Shaping a nanobody against an archaeal KEOPS subunit

The starting design is a nanobody that lays its CDR3 loop along a β-strand of the target, a KEOPS complex subunit from unclassified Candidatus Bathyarchaeota. These structures and the outcomes of mutation all come from a predictive model, and real binding may differ.

Target: MAEARIRLTYEDEATARAVHEAISPDNYQAPEGIDVEAEREGAMLRIRVKTRRLRSLLPTLDDLLACVQAAERALEAVEGRKI

Starting nanobody: QVQLVESGGGPVEAGGSLRLSCAASGRTDEIYAMAWFRQAPGKEREFLSVLYWSDGSTSIADSVKGRFTMSRDPAKITVYLQMNGLKPEDTAVYYCAASTDIIYSRKITPLLFDDWGQGTQVTVSS

Predicted structure:
Amino acid sequence: MAEARIRLTYEDEATARAVHEAISPDNYQAPEGIDVEAEREGAMLRIRVKTRRLRSLLPTLDDLLACVQAAERALEAVEGRKI
Amino acid sequence: QVQLVESGGGPVEAGGSLRLSCAASGRTDEIYAMAWFRQAPGKEREFLSVLYWSDGSTSIADSVKGRFTMSRDPAKITVYLQMNGLKPEDTAVYYCAASTDIIYSRKITPLLFDDWGQGTQVTVSS
Repeated sequence: MAEARIRLTYEDEATARAVHEAISPDNYQAPEGIDVEAEREGAMLRIRVKTRRLRSLLPTLDDLLACVQAAERALEAVEGRKI
Repeated sequence: QVQLVESGGGPVEAGGSLRLSCAASGRTDEIYAMAWFRQAPGKEREFLSVLYWSDGSTSIADSVKGRFTMSRDPAKITVYLQMNGLKPEDTAVYYCAASTDIIYSRKITPLLFDDWGQGTQVTVSS
């Protein structure tokens, strides 16, 4: 079992909420053997990624961070650039 | 948990120098980054510098670039803040912070850190 914990902050709570929702189970499906948890506290996100195999951890982080970046770019396009 | 103890603060004349130290203990093998912040009365904590433990690389806030330098002693699990050319505006409580989480953020804020020292007062007289 391998684990990584990631922390991000944003300009405001609304931005953090939108990114949090983008990586929620409804919008991001983790493969079997991978557990992704994300919690928001104000403008801060705490993400925990657990994988059964260590070799799965880095690819999973890459995929998850790509989803975060996509959400950030979408917010910049709609609400203006303040990430 | 990581316990942090700052030292090296005190009174100093304008133009002088101080070196702050922050020794980490506890679960130090999980440290991802250590940082220096400061807080002047009536102001929010201001980011000064961060050091990433894996390679020792640092980033420093533009407001103190060229005057402040962050470094570490990996054997002692200790970080330092060398402060040169001190000004009265640098008067503040200086805090050491540590994160055991990976920081993936364009802006370094206090929200990224769970472990904090008690702070050390730096007072710069004219």

Residues are numbered sequentially along each chain, without an antibody numbering scheme. The nanobody's Ile102 and Tyr104 pair backbone to backbone with the target strand at Arg5 and Arg7. Its Glu30, Asp101 and Asp114 form salt bridges to a basic patch made of target Arg5, Arg7 and Arg46, while its Leu111 rests on target Thr9 and Met44. Each variant is built on the running best, initially this design, and compared with it.

The mutation D101I replaces a binder aspartate that lies against target Arg5 and Arg7 and forms salt bridges with them and with Arg46. It is predicted to be strongly deleterious. The model finds no reliable placement for the nanobody, probably because a hydrocarbon side chain cannot balance the clustered positive charges.

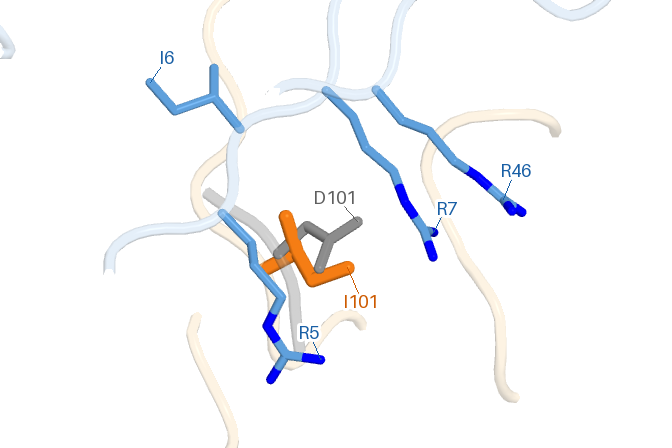
D101I beside target Arg5, Ile6, Arg7 and Arg46, with the old side chain in gray, the new one in orange and target residues in blue. Each close-up shows one of several predicted models, with close polar atoms joined by dashes; only those that persist from model to model count as bonds in the text.

S105N lengthens a binder serine that hydrogen bonds to target Thr9. Predicted binding is reduced, and the pose becomes uncertain. Asparagine can also form hydrogen bonds, but its amide may be too bulky so close to the strand.

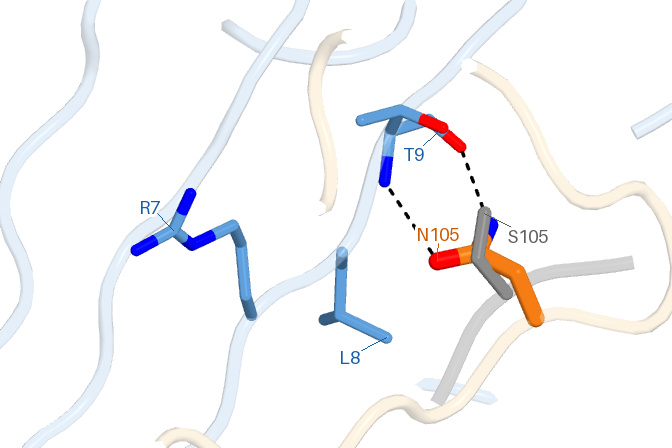
S105N with target Arg7, Leu8 and Thr9.

Y104F removes the hydroxyl from a binder tyrosine that packs against target Leu8 and Leu65 and hydrogen bonds to Gln69. The change is computed to be favorable and enters the running best. Phenylalanine keeps the backbone pairing and both leucine contacts, and now packs against target Val68 and Gln69. This largely nonpolar site seems to value the ring more than the hydroxyl.

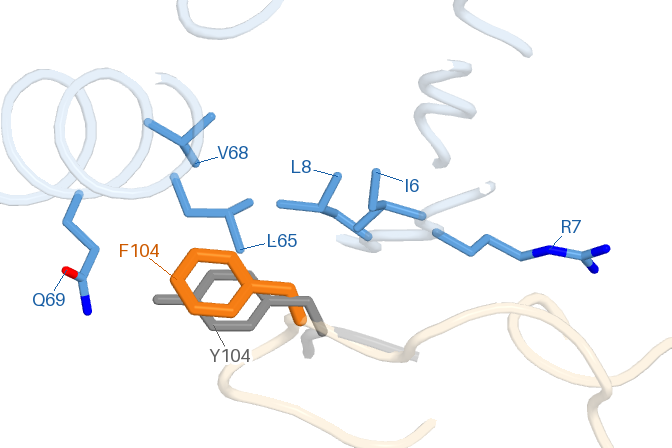
Y104F among target Ile6, Arg7, Leu8, Leu65, Val68 and Gln69.

The next variant combines I102V and R106H. Binder Ile102 pairs with the strand and touches target Ile6, while binder Arg106 forms salt bridges with Glu72 and Glu76 on a target helix. Together the mutations are predicted to destabilize the complex greatly. Valine preserves the isoleucine's contacts, but histidine, shorter and mostly uncharged, makes no lasting contact. The lost salt bridges are a plausible cause, although neither mutation is tested alone.

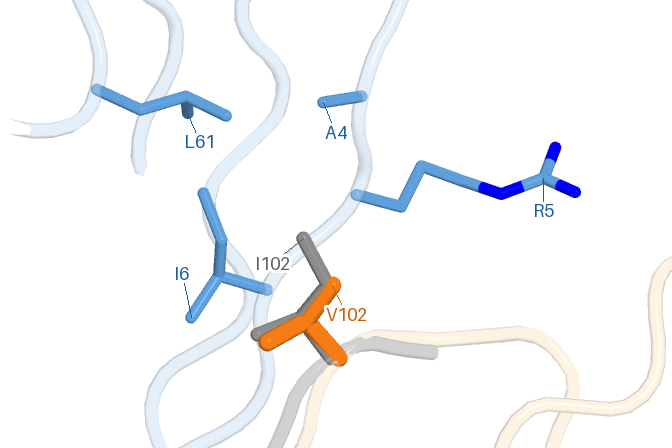
I102V with target Ala4, Arg5, Ile6 and Leu61.

D101G and F104L together remove the binder carboxylate facing target Arg5 and Arg7 and the ring lying on target Leu8, Leu65, Val68 and Gln69. The pair is predicted to be severely damaging, and no dependable pose remains. Lost charge, a more flexible backbone and a smaller hydrophobic anchor could all contribute.

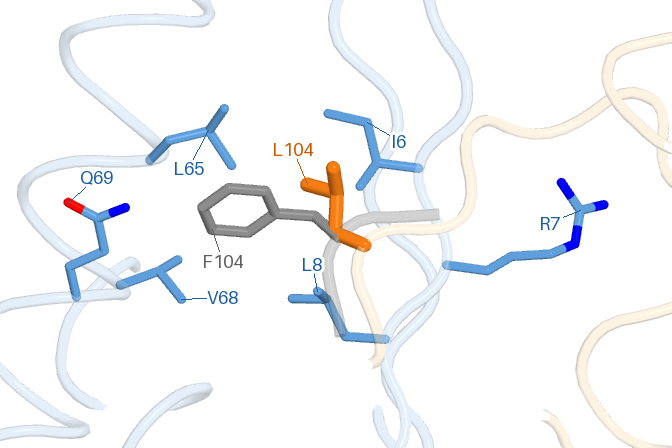
F104L near target Ile6, Arg7, Leu8, Leu65, Val68 and Gln69.

I103D puts a negative charge at a binder position that only grazes target Arg7. Predicted binding is sharply reduced. Despite the nearby arginine, the model cannot settle on a complex, a result that the isoleucine's slight contact does not explain.

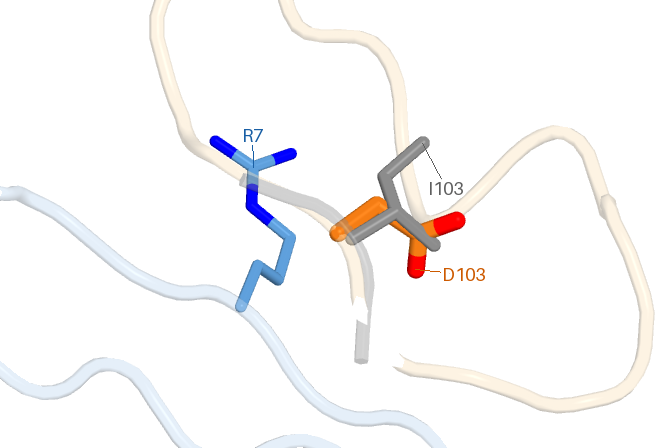
I103D next to target Arg7.

Another variant joins F104L with F113Q. Binder Phe104 lies between the target's strand and helix, on Leu8 and Leu65, whereas binder Phe113 merely brushes target Arg7. The combination is computed to be highly unfavorable, with no trustworthy pose. Leucine may fill the hydrophobic site poorly, or Phe113 may support the loop from within; the effects cannot be separated.

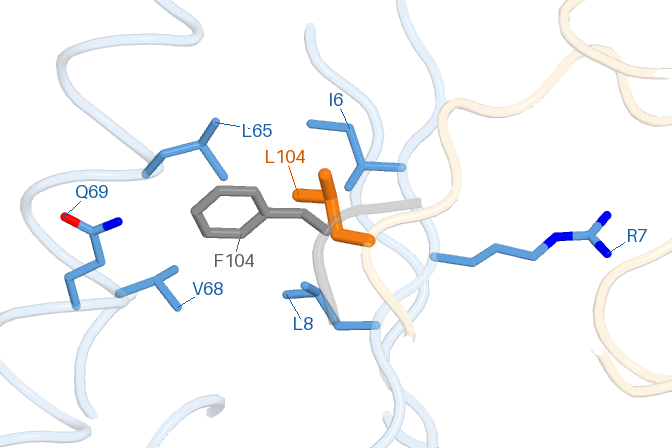
F104L facing target Ile6, Arg7, Leu8, Leu65, Val68 and Gln69.

I103T keeps the β-branching of the binder isoleucine that skims target Arg7, but makes it smaller and polar. This is predicted to be strongly deleterious, and the nanobody's position is again unresolved. Since both aspartate and threonine fare badly here, the isoleucine's nonpolar bulk may help to hold CDR3 in shape.

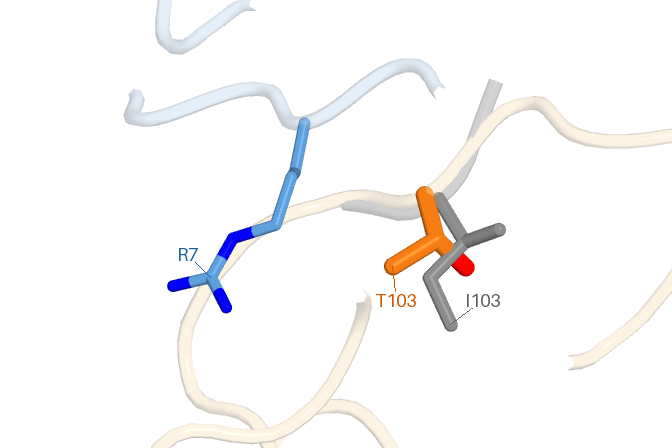
I103T alongside target Arg7.

F104D substitutes a short, charged side chain for the binder ring that contacts target Leu8, Leu65, Val68 and Gln69. It is predicted to destabilize the complex substantially. Aspartate retains the backbone pairing with target Arg7 and touches Leu8, but loses the helix. Strand pairing alone is apparently insufficient, and a carboxylate is likely to be costly among leucines.

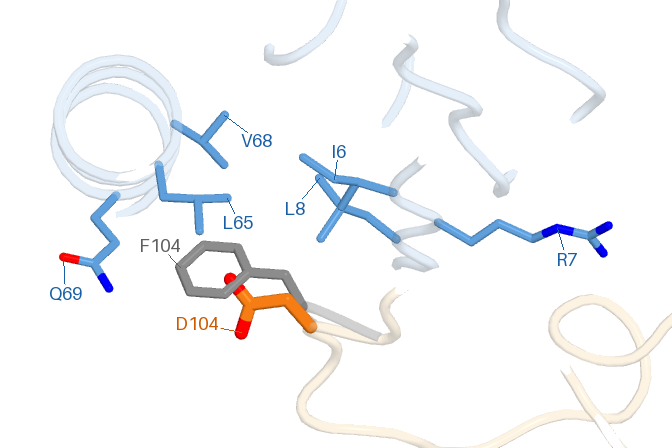
F104D with target Ile6, Arg7, Leu8, Leu65, Val68 and Gln69.

L112D and D114Q are made together. Binder Leu112 lies across target Arg7, Leu8 and Thr9, and binder Asp114 forms salt bridges with target Arg7 and Arg46. The pair is predicted to be beneficial, and both mutations are carried forward. Asp112 touches and hydrogen bonds to target Thr9, while Gln114 rests against Arg7 without a salt bridge. Elsewhere, binder Phe104 trades target Val68 and Gln69 for Ile6 and Leu64, and binder Arg106 gains a hydrogen bond to the backbone of target Ile83. The benefit may come from this reseating of the loop, and cannot be assigned to either mutation alone.

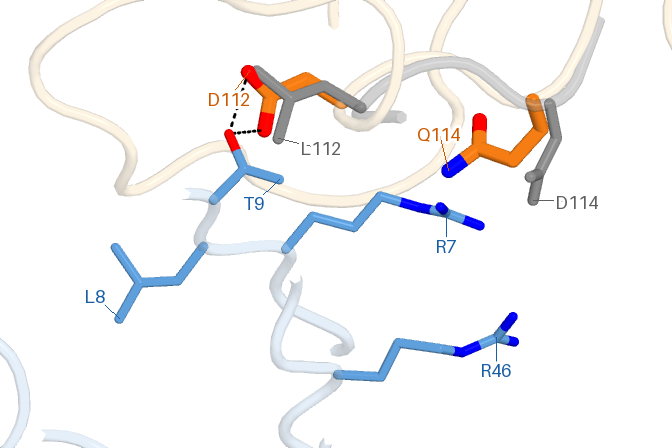
L112D and D114Q with target Arg7, Leu8, Thr9 and Arg46.

D101V exchanges the binder aspartate, which now lies along target Arg5, Ile6 and Arg7 and forms salt bridges with the arginines, for valine. Predicted binding is greatly reduced, and no convincing pose emerges. Valine is close to aspartate in size, which suggests that the missing charge matters.

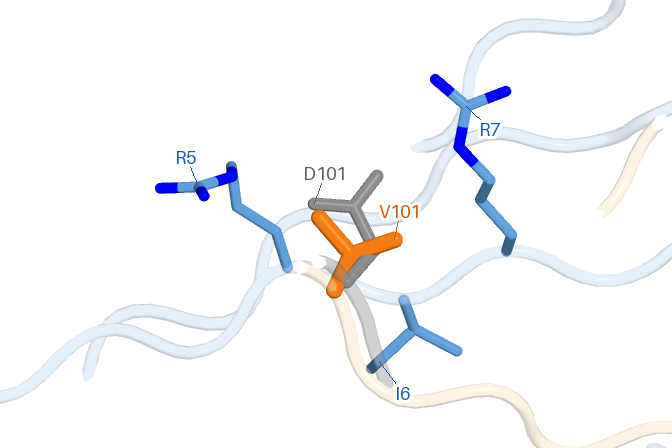
D101V laid onto the earlier design's pose, with target Arg5, Ile6 and Arg7.

S105L replaces the binder serine that now hydrogen bonds to both the backbone and side chain of target Thr9. It is predicted to be very damaging. The model no longer places the nanobody with confidence; leucine lacks the hydroxyl and probably crowds the strand.

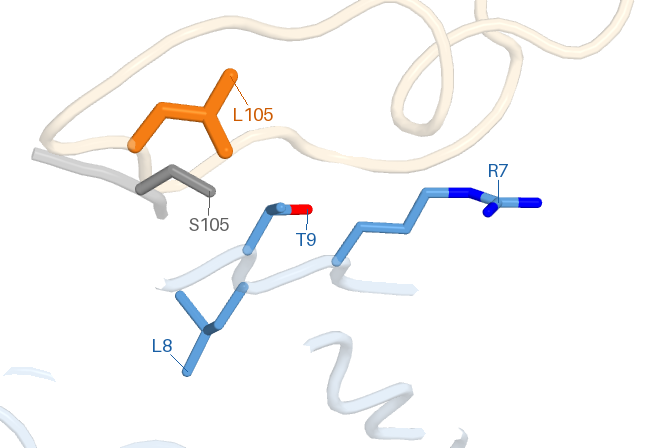
S105L against target Arg7, Leu8 and Thr9.

D101E with I102V lengthens the binder acid that engages target Arg5 and Arg7, and trims the neighboring side chain that touches target Ile6. The variant is computed to be strongly unfavorable and has no well-defined pose. Charge is conserved, so the reach of the carboxylate may matter. However, I102V also appears in the earlier unfavorable pairing with R106H and could itself be responsible.

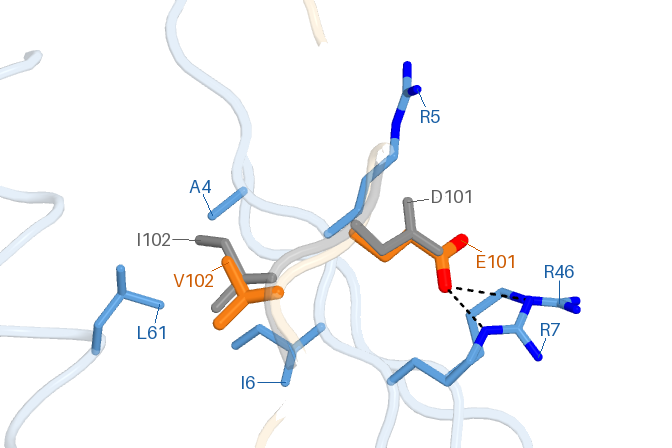
D101E and I102V with target Ala4, Arg5, Ile6, Arg7, Arg46 and Leu61.

T109A shrinks a binder threonine that hydrogen bonds to target Thr9. The mutation is predicted to be advantageous and joins the running best. Alanine simply packs against Thr9. Binder Ser105 loses its bond to that side chain but keeps the one to its backbone, and binder Asp112 keeps its hydrogen bond while losing its packing. These contacts do not readily explain the gain, though a smaller residue may relieve crowding.

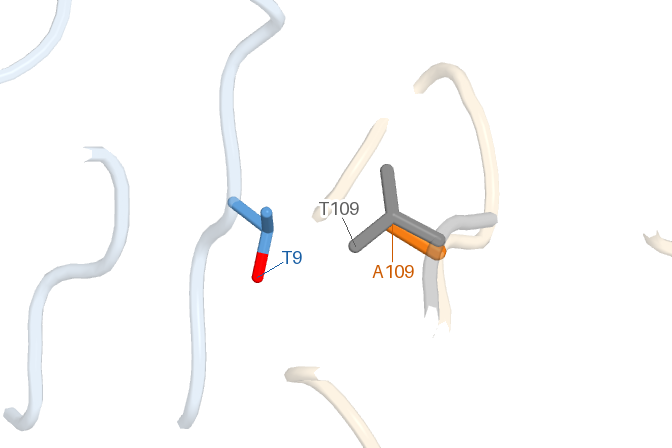
T109A beside target Thr9.

S105T adds a methyl group to the binder serine that hydrogen bonds to the backbone of target Thr9. It is predicted to be severely deleterious, leaving the docking uncertain even though a hydroxyl remains. Asparagine, leucine and threonine are all larger than serine, so limited space is the simplest shared explanation.

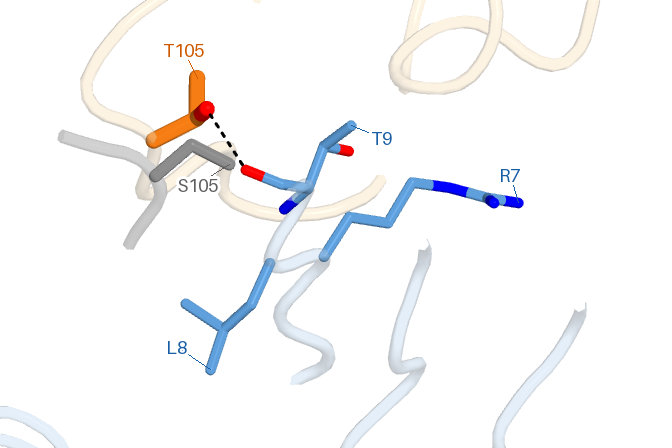
S105T near target Arg7, Leu8 and Thr9.

D112E extends the binder aspartate that hydrogen bonds to target Thr9. Predicted binding is much reduced. Yet glutamate packs against Thr9 and hydrogen bonds to both its side chain and its backbone. The contacts do not account for the loss, and they show that additional interactions need not make a better design.

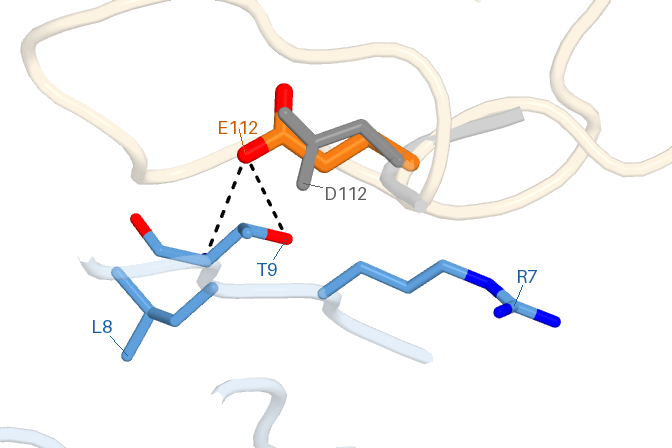
D112E with target Arg7, Leu8 and Thr9.

The best design overall carries Y104F, T109A, L112D and D114Q. Its interface is modelled with confidence, and its predicted binding is greatly improved over the start.

Final nanobody: QVQLVESGGGPVEAGGSLRLSCAASGRTDEIYAMAWFRQAPGKEREFLSVLYWSDGSTSIADSVKGRFTMSRDPAKITVYLQMNGLKPEDTAVYYCAASTDIIFSRKIAPLDFQDWGQGTQVTVSS

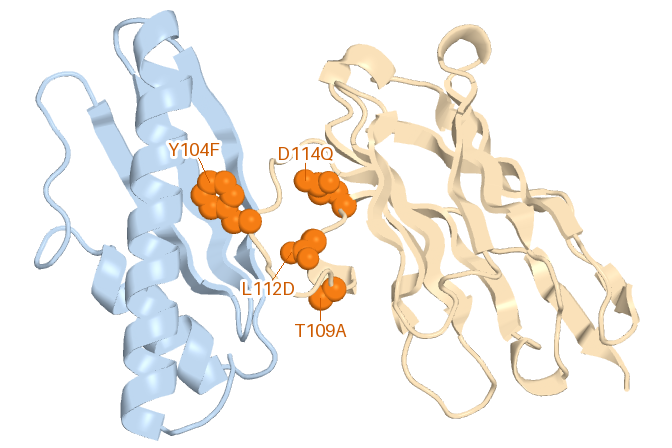
The final complex, with the target in pale blue, the binder in pale orange and side chains that differ from the start as orange spheres.

For this target, the predictions favor a loop that pairs with the strand at Arg5 and Arg7 through the backbone of binder residues 102 and 104. On the binder, they favor aspartate at 101 to meet those arginines, and phenylalanine at 104 to cover target Ile6, Leu8, Leu64 and Leu65. Around target Thr9 they prefer compact binder residues: serine at 105, alanine at 109 and aspartate at 112, the last adopted together with glutamine at 114. Binder Leu111 continues to pack on target Thr9 and Met44, while binder Arg106 meets target Glu72 and Glu76 and binder Lys107 meets target Glu11. Isoleucine is the preferred residue at binder position 103 despite its slight contact, and is the safer choice at 102. The changes to avoid, by these predictions, are a nonpolar residue at 101, a polar one at 103, loss of the ring at 104, added bulk at 105 and a longer acid at 112.